Substitutions in a minibinder against limonene-1,2-epoxide hydrolase

The target is bacterial limonene-1,2-epoxide hydrolase: MSVQEQIVYEVLEMWTRGQEETIQTWRDHCLPDFIWWNSGRGAVIGLEASIKKIEGMHEHLHFSYLKVPVKNFVSVGNVVIVERIDELYLEDGSLLQAVPVVGVVEFEGEKIKEWRDYCDDWVLKRQLQQKQ

The starting binder is: SMTEEELETLRALQPALTRTKKRFVESAKEAQESGDEAALEDAQRIAEELDELKEMIENALDAAENS

Predicted structure:
Amino acid sequence: MSVQEQIVYEVLEMWTRGQEETIQTWRDHCLPDFIWWNSGRGAVIGLEASIKKIEGMHEHLHFSYLKVPVKNFVSVGNVVIVERIDELYLEDGSLLQAVPVVGVVEFEGEKIKEWRDYCDDWVLKRQLQQKQ
Amino acid sequence: SMTEEELETLRALQPALTRTKKRFVESAKEAQESGDEAALEDAQRIAEELDELKEMIENALDAAENS
Repeated sequence: MSVQEQIVYEVLEMWTRGQEETIQTWRDHCLPDFIWWNSGRGAVIGLEASIKKIEGMHEHLHFSYLKVPVKNFVSVGNVVIVERIDELYLEDGSLLQAVPVVGVVEFEGEKIKEWRDYCDDWVLKRQLQQKQ
Repeated sequence: SMTEEELETLRALQPALTRTKKRFVESAKEAQESGDEAALEDAQRIAEELDELKEMIENALDAAENS
């Protein structure tokens, strides 16, 4: 497993542990002008702006904790492609939603330049609206 | 220089990208029906980006199989 692949696994692992751990891996591994892009929501330009977006995400998306089973990942040049499922759980341990995600992580050396997540934002929105 | 495991992963990603693209094609239809032109344009652009990613994977597989 390459250094770039190891970094991606660490970032995803810290997503499951919590906000502080996630932010620390982003500070350790991302460029200052890092771009965090999500399909249907657009780009967040800059590492500090991206960190601010992480803060409060649990309340905004109405979930308590996350699990991130990785299905497939591979490097192509300086790009790591990750197929995963973002599993959003409520405080009582019930699964709110399983969101299939394809992540495309572009590196500049050992630093993350851009992280693009392709997920169907409509699936999450539809499920939350239906549960109202 | 890709391993057989890496090649199997590339092949497994092809249907994942197809499923992902299909969801954005569906999102484009919903945006069109609701008259949300910005969402329509975004969903169409994302579907095109997923096609480009599929092409990158196909090229990597072709290079590895022909080397």

All structures and outcomes here are computed rather than measured, so experiments might show different effects on binding.

What does Glu49Phe, in the binder's second helix, do to the starting design?

Result: The design ranks far lower. Glu49 lies against the target's Tyr118 and hydrogen-bonds to it, whereas the variant has no reliably predicted binding position. A phenyl ring cannot make that bond and may be too bulky here. The starting design remains the parent, the best design so far.

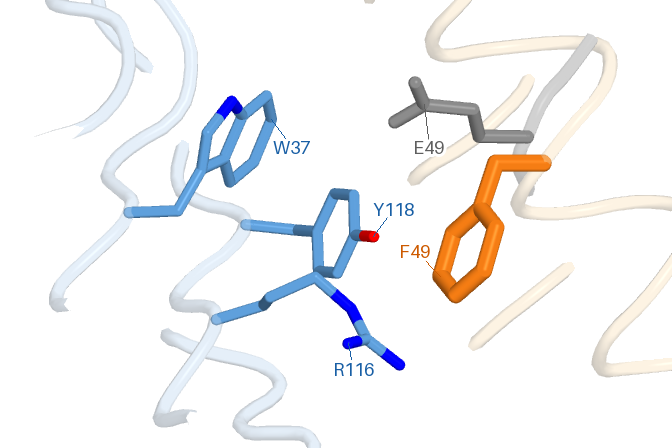
Glu49Phe, with the old side chain in gray, the new one in orange, and target residues Trp37, Arg116 and Tyr118 in blue. The close-ups each come from a single predicted structure, whose polar contacts are dashed; the discussion ignores those that don't recur across predictions.

How does Thr9Leu + Phe24Trp, both in the first helix, compare with the parent?

Result: It ranks lower and is dropped. Thr9 touches the target's Asn72, Phe73 and Val74, while Leu9 keeps only Asn72. Trp24 still meets target Ser39, adds Asp121, and trades packing against Cys119 for a hydrogen bond to its backbone. Either substitution could be responsible.

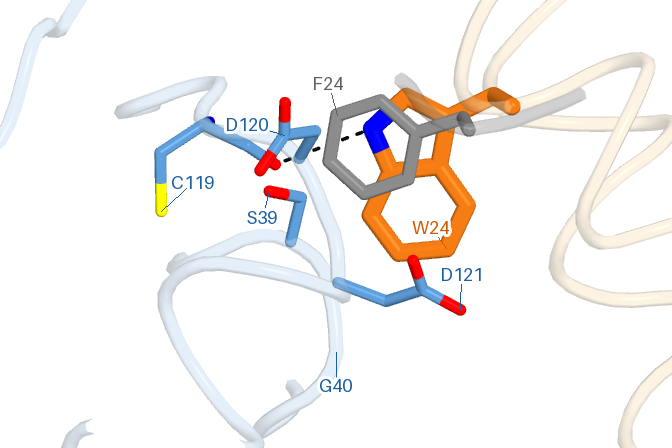
Phe24Trp near target residues Ser39, Cys119 and Asp121.

What follows from Ala16Asn in the first helix?

Result: This design ranks far below the parent. Ala16 rests against the target's Glu83, and with asparagine the binder cannot be placed with confidence. There may be room for little more than a methyl group.

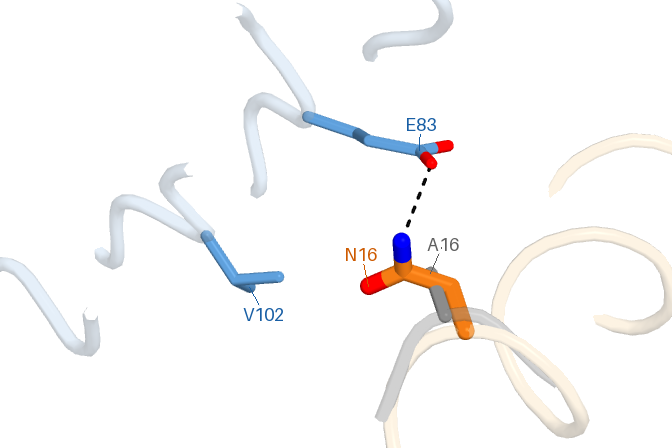
Ala16Asn beside target residues Glu83 and Val102.

Where does Leu10Met + Leu50Phe, with a substitution in each helix, rank?

Result: Lower, so the parent stays. Met10 keeps the contact with target Val74, and Phe50 adds Val102 to its contact with Tyr118. Elsewhere, the binder's Thr20 and Phe24 gain contacts, but its Glu6, Leu17 and Met56 lose theirs with target Val74, Val102 and Ile81, respectively. The pair seems to shift the packing across the interface.

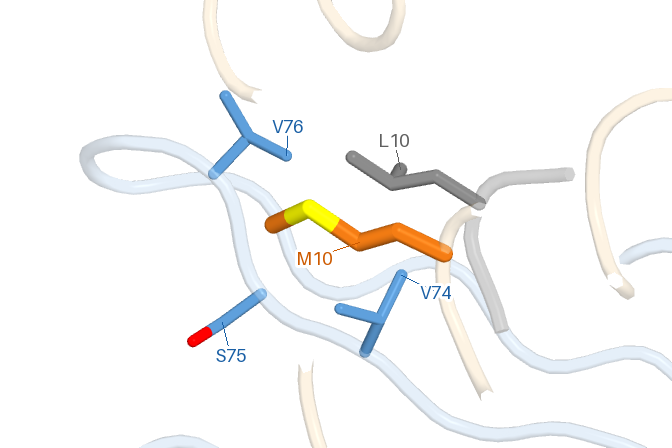
Leu10Met with target residues Val74, Ser75 and Val76.

Does Thr20Ile, in the first helix, change the ranking?

Result: The design ranks about level with the parent and is not kept. Thr20 only grazes the target's Val102 and Tyr118, while isoleucine packs against both. Added hydrophobic contact does not necessarily improve predicted binding.

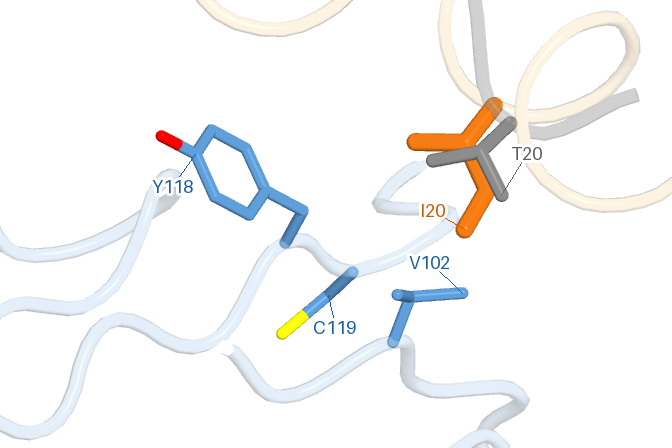
Thr20Ile near target residues Val102, Tyr118 and Cys119.

What happens with Thr20Ala + Glu49Ile?

Result: The pair ranks far lower. No dependable complex is predicted, so the new contacts are unknown. Alanine shortens a side chain that hardly reaches the target, and isoleucine cannot reproduce Glu49's hydrogen bond to target Tyr118. Glu49Phe casts suspicion on position 49, though this design does not separate the two effects.

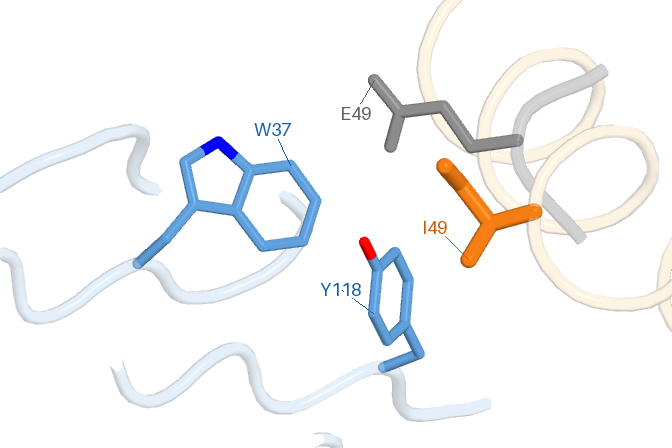
Glu49Ile beside target residues Trp37 and Tyr118.

How does Thr9Gln fare in the first helix?

Result: It ranks higher and becomes the parent. Of threonine's target partners, Asn72, Phe73 and Val74, glutamine packs against only Asn72. Its amide may suit that polar neighbor, but the contacts alone do not explain the gain.

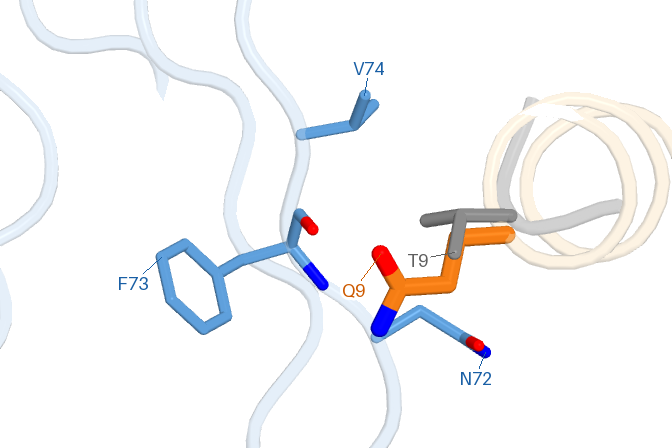
Thr9Gln with target residues Asn72, Phe73 and Val74.

What is the effect of Leu13Tyr + Leu50Gln, one in each helix?

Result: The design ranks far lower than the new parent. Leu13 sits against the target's Asn72 and Ile81, and Leu50 against Tyr118, but the variant's placement is uncertain. Tyrosine may crowd the first site, glutamine may be too polar for the second, or both.

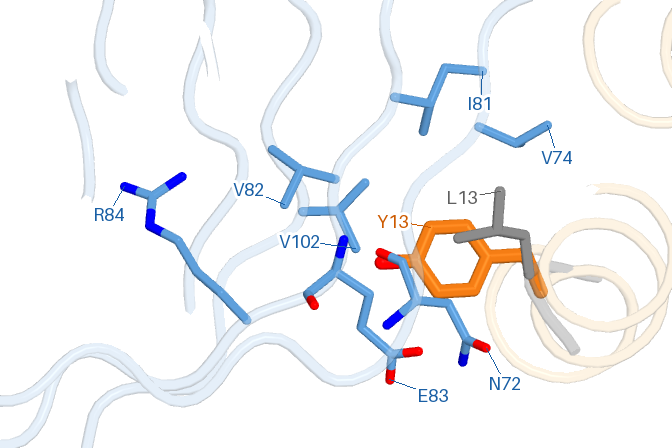
Leu13Tyr, laid onto the parent's pose, among target residues including Asn72, Ile81 and Glu83.

Where does Ala16Leu leave the design?

Result: It ranks far lower. Alanine's contact with target Glu83 gives way to a complex that cannot be modelled reliably. Since polar asparagine and nonpolar leucine both fare badly, size is the likely problem.

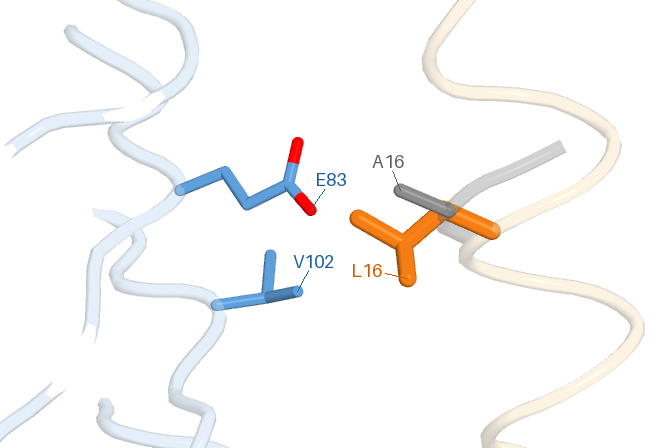
Ala16Leu beside target residues Glu83 and Val102.

How does Glu49Leu compare with the parent?

Result: This substitution ranks far lower. In this parent, Glu49 forms a salt bridge with the target's Arg116 and a hydrogen bond with Tyr118. Leucine packs against Trp37 and Tyr118 but can make neither polar interaction, suggesting that hydrophobic contact is a poor replacement for a carboxylate here.

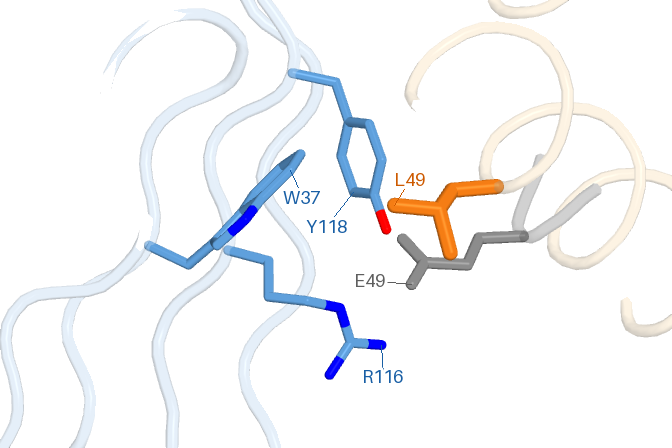
Glu49Leu with target residues Trp37, Arg116 and Tyr118.

What does Arg23Ser do in the first helix?

Result: The design ranks higher, and Ser23 is carried forward alongside Gln9. Despite its opposite charge, Arg23 only brushes the target's Asp120 in the parent. Serine hydrogen-bonds to that aspartate, so a short donor may fit the spacing better.

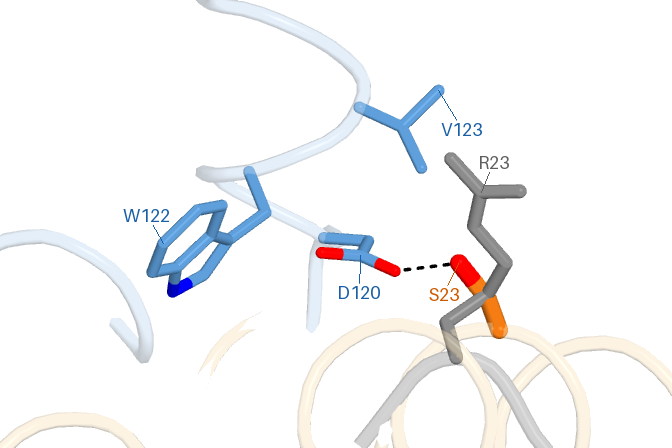
Arg23Ser near target residues Asp120, Trp122 and Val123.

What comes of Gln9Asp + Ala60Leu, in the first and second helices?

Result: Together they rank far lower. Asp9 packs against target Val74, which Gln9 only skims in this parent, and Leu60 meets Val76 as alanine does. The binder's Glu49 and Leu53 lose their packing against target Tyr118 and Val104. Those losses may outweigh any relief as binder Glu6 parts from the like-charged target Glu5, but neither substitution can be singled out.

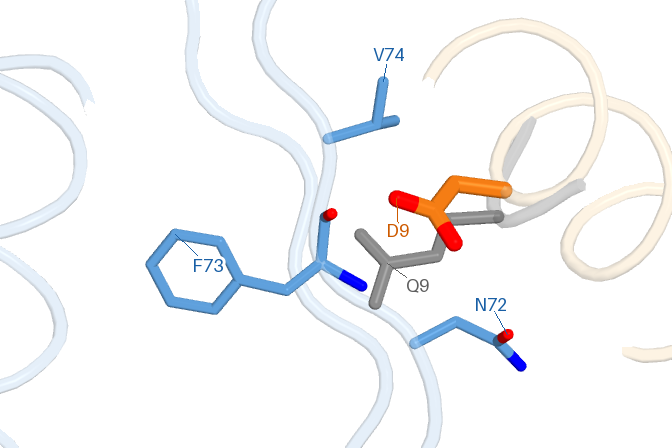
Gln9Asp with target residues Asn72, Phe73 and Val74.

How does Glu49Asp rank?

Result: About the same as the parent, which is retained. Aspartate loses the hydrogen bond to target Tyr118 but still lies against it. That bond therefore appears dispensable, and the hydrophobic replacements more likely suffer from losing charge or polarity.

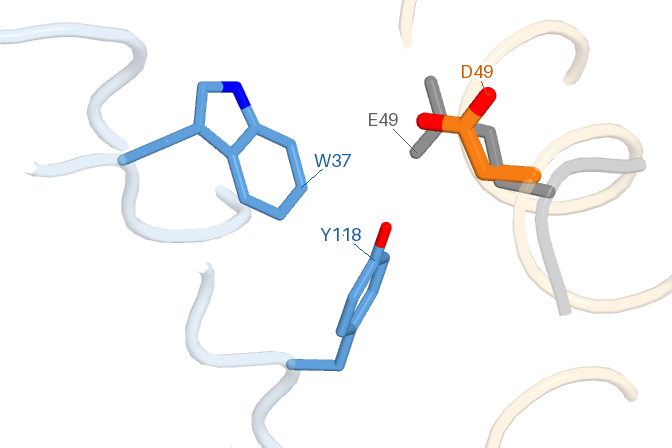
Glu49Asp beside target residues Trp37 and Tyr118.

And how does Ser27Met + Glu49Asp rank?

Result: Higher, and both substitutions enter the parent. In the first helix, Ser27 scarcely reaches the target's Asp120 and Trp122, whereas methionine's long, nonpolar side chain packs against Trp122. Asp49 again touches target Tyr118 without the hydrogen bond. Because Glu49Asp alone makes little difference, Met27 probably supplies the gain.

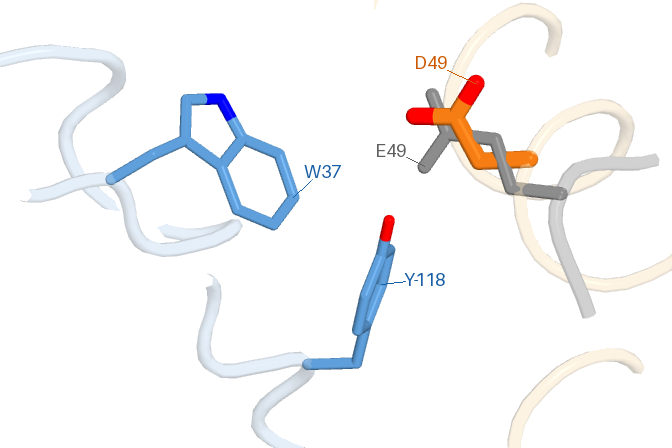
Glu49Asp in the paired design, with target residues Trp37 and Tyr118.

What happens with Leu10Ser in the first helix?

Result: The design ranks lower, so leucine stays. Leu10 packs against the target's Val74, which small, polar serine hardly touches. Binder Leu13 picks up contacts with target Val74 and Glu83, apparently without making up for the lost hydrophobic packing.

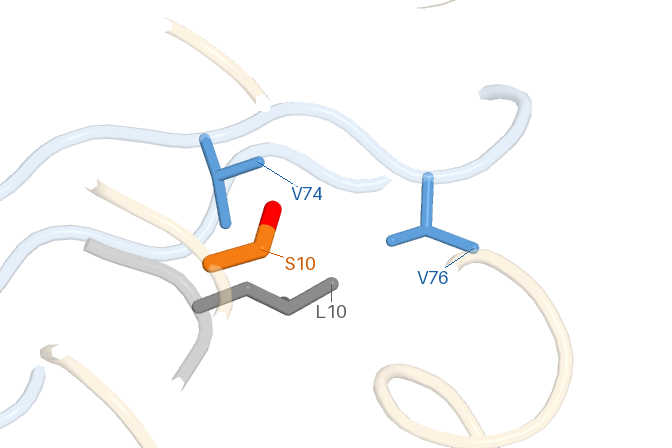
Leu10Ser near target residues Val74 and Val76.

How does Met2Tyr + Leu40Glu, in the binder's opening loop and second helix, fare?

Result: This pair ranks higher and is carried forward. Met2 makes only glancing contact with the target's Val74 and Ser75, while tyrosine packs against Val74 and hydrogen-bonds to the Ser75 backbone. Binder Glu6 also gains contact with Val74. Position 40 has no lasting target contact before or after, making Tyr2 the likelier contributor, although neither substitution is tested alone.

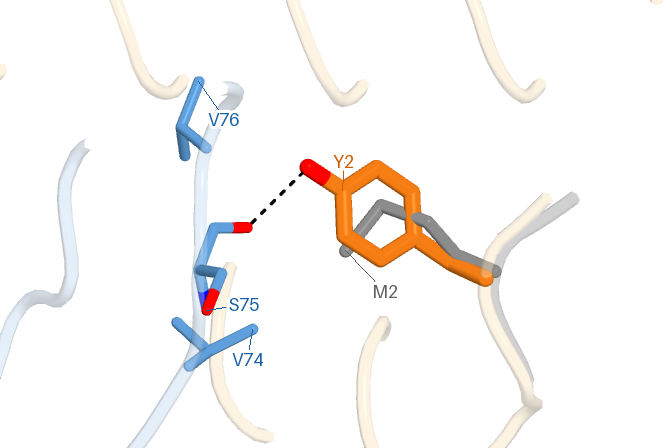
Met2Tyr with target residues Val74, Ser75 and Val76.

What is the effect of Thr20Arg + Leu53Ala, one in each helix?

Result: The design ranks lower and is set aside. Arg20 forms a salt bridge with target Asp120, which threonine only grazes. However, Ala53 gives up leucine's packing against target Val104 and Tyr118. Binder Met27 also loses Trp122, while binder Met56 gains Val79. The lost packing may outweigh the salt bridge, though the two substitutions' effects cannot be separated.

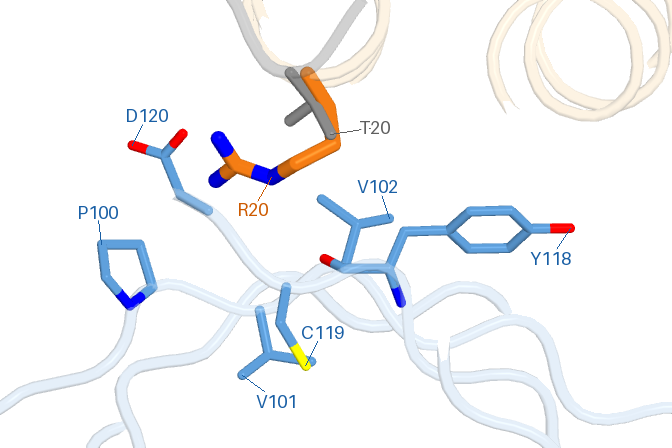
Thr20Arg among target residues including Val102, Tyr118 and Asp120.

The best design overall carries Met2Tyr + Thr9Gln + Arg23Ser + Ser27Met + Leu40Glu + Glu49Asp. It ranks far higher than the start, and its interface is predicted with confidence.

Its sequence is: SYTEEELEQLRALQPALTRTKKSFVEMAKEAQESGDEAAEEDAQRIAEDLDELKEMIENALDAAENS

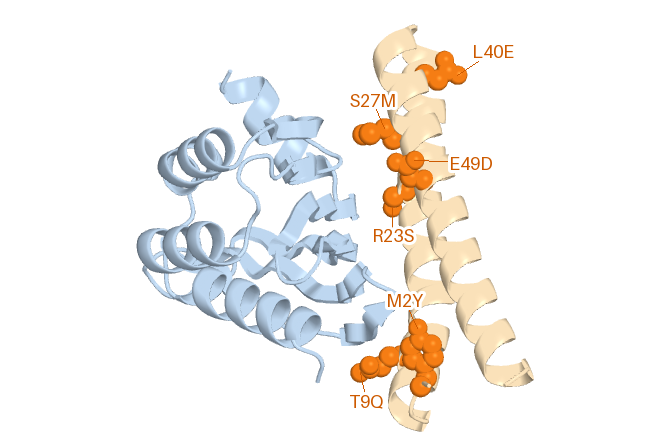
The final complex, with the target in pale blue, the binder in pale orange, and side chains that differ from the start as orange spheres.

Against this target, the predictions favor a hydrophobic binder face laid over the strands. Binder Leu10, Leu13 and Leu17 cover target Val74, Ile81 and Val102, and binder Phe24 meets Ser39 and Cys119. From the second helix, Ile46, Leu50 and Leu53 gather around target Tyr118, while Met56, Ile57 and Ala60 cover target Val76 and Ile81.

Around that face, they favor a small alanine at binder position 16, next to Arg19's salt bridge with target Glu83, and an acidic residue at 49, either glutamate or aspartate. Glutamine suits position 9, and a short hydrogen-bond donor at 23 suits target Asp120. Methionine at 27 probably helps against target Trp122, as may tyrosine at 2 against Val74 and Ser75. The clearest things to avoid are larger side chains at 16, hydrophobic ones at 49 and a small polar one at 10. Replacing the leucines at 13, 50 or 53 also looks unfavorable, though that evidence comes only from paired substitutions.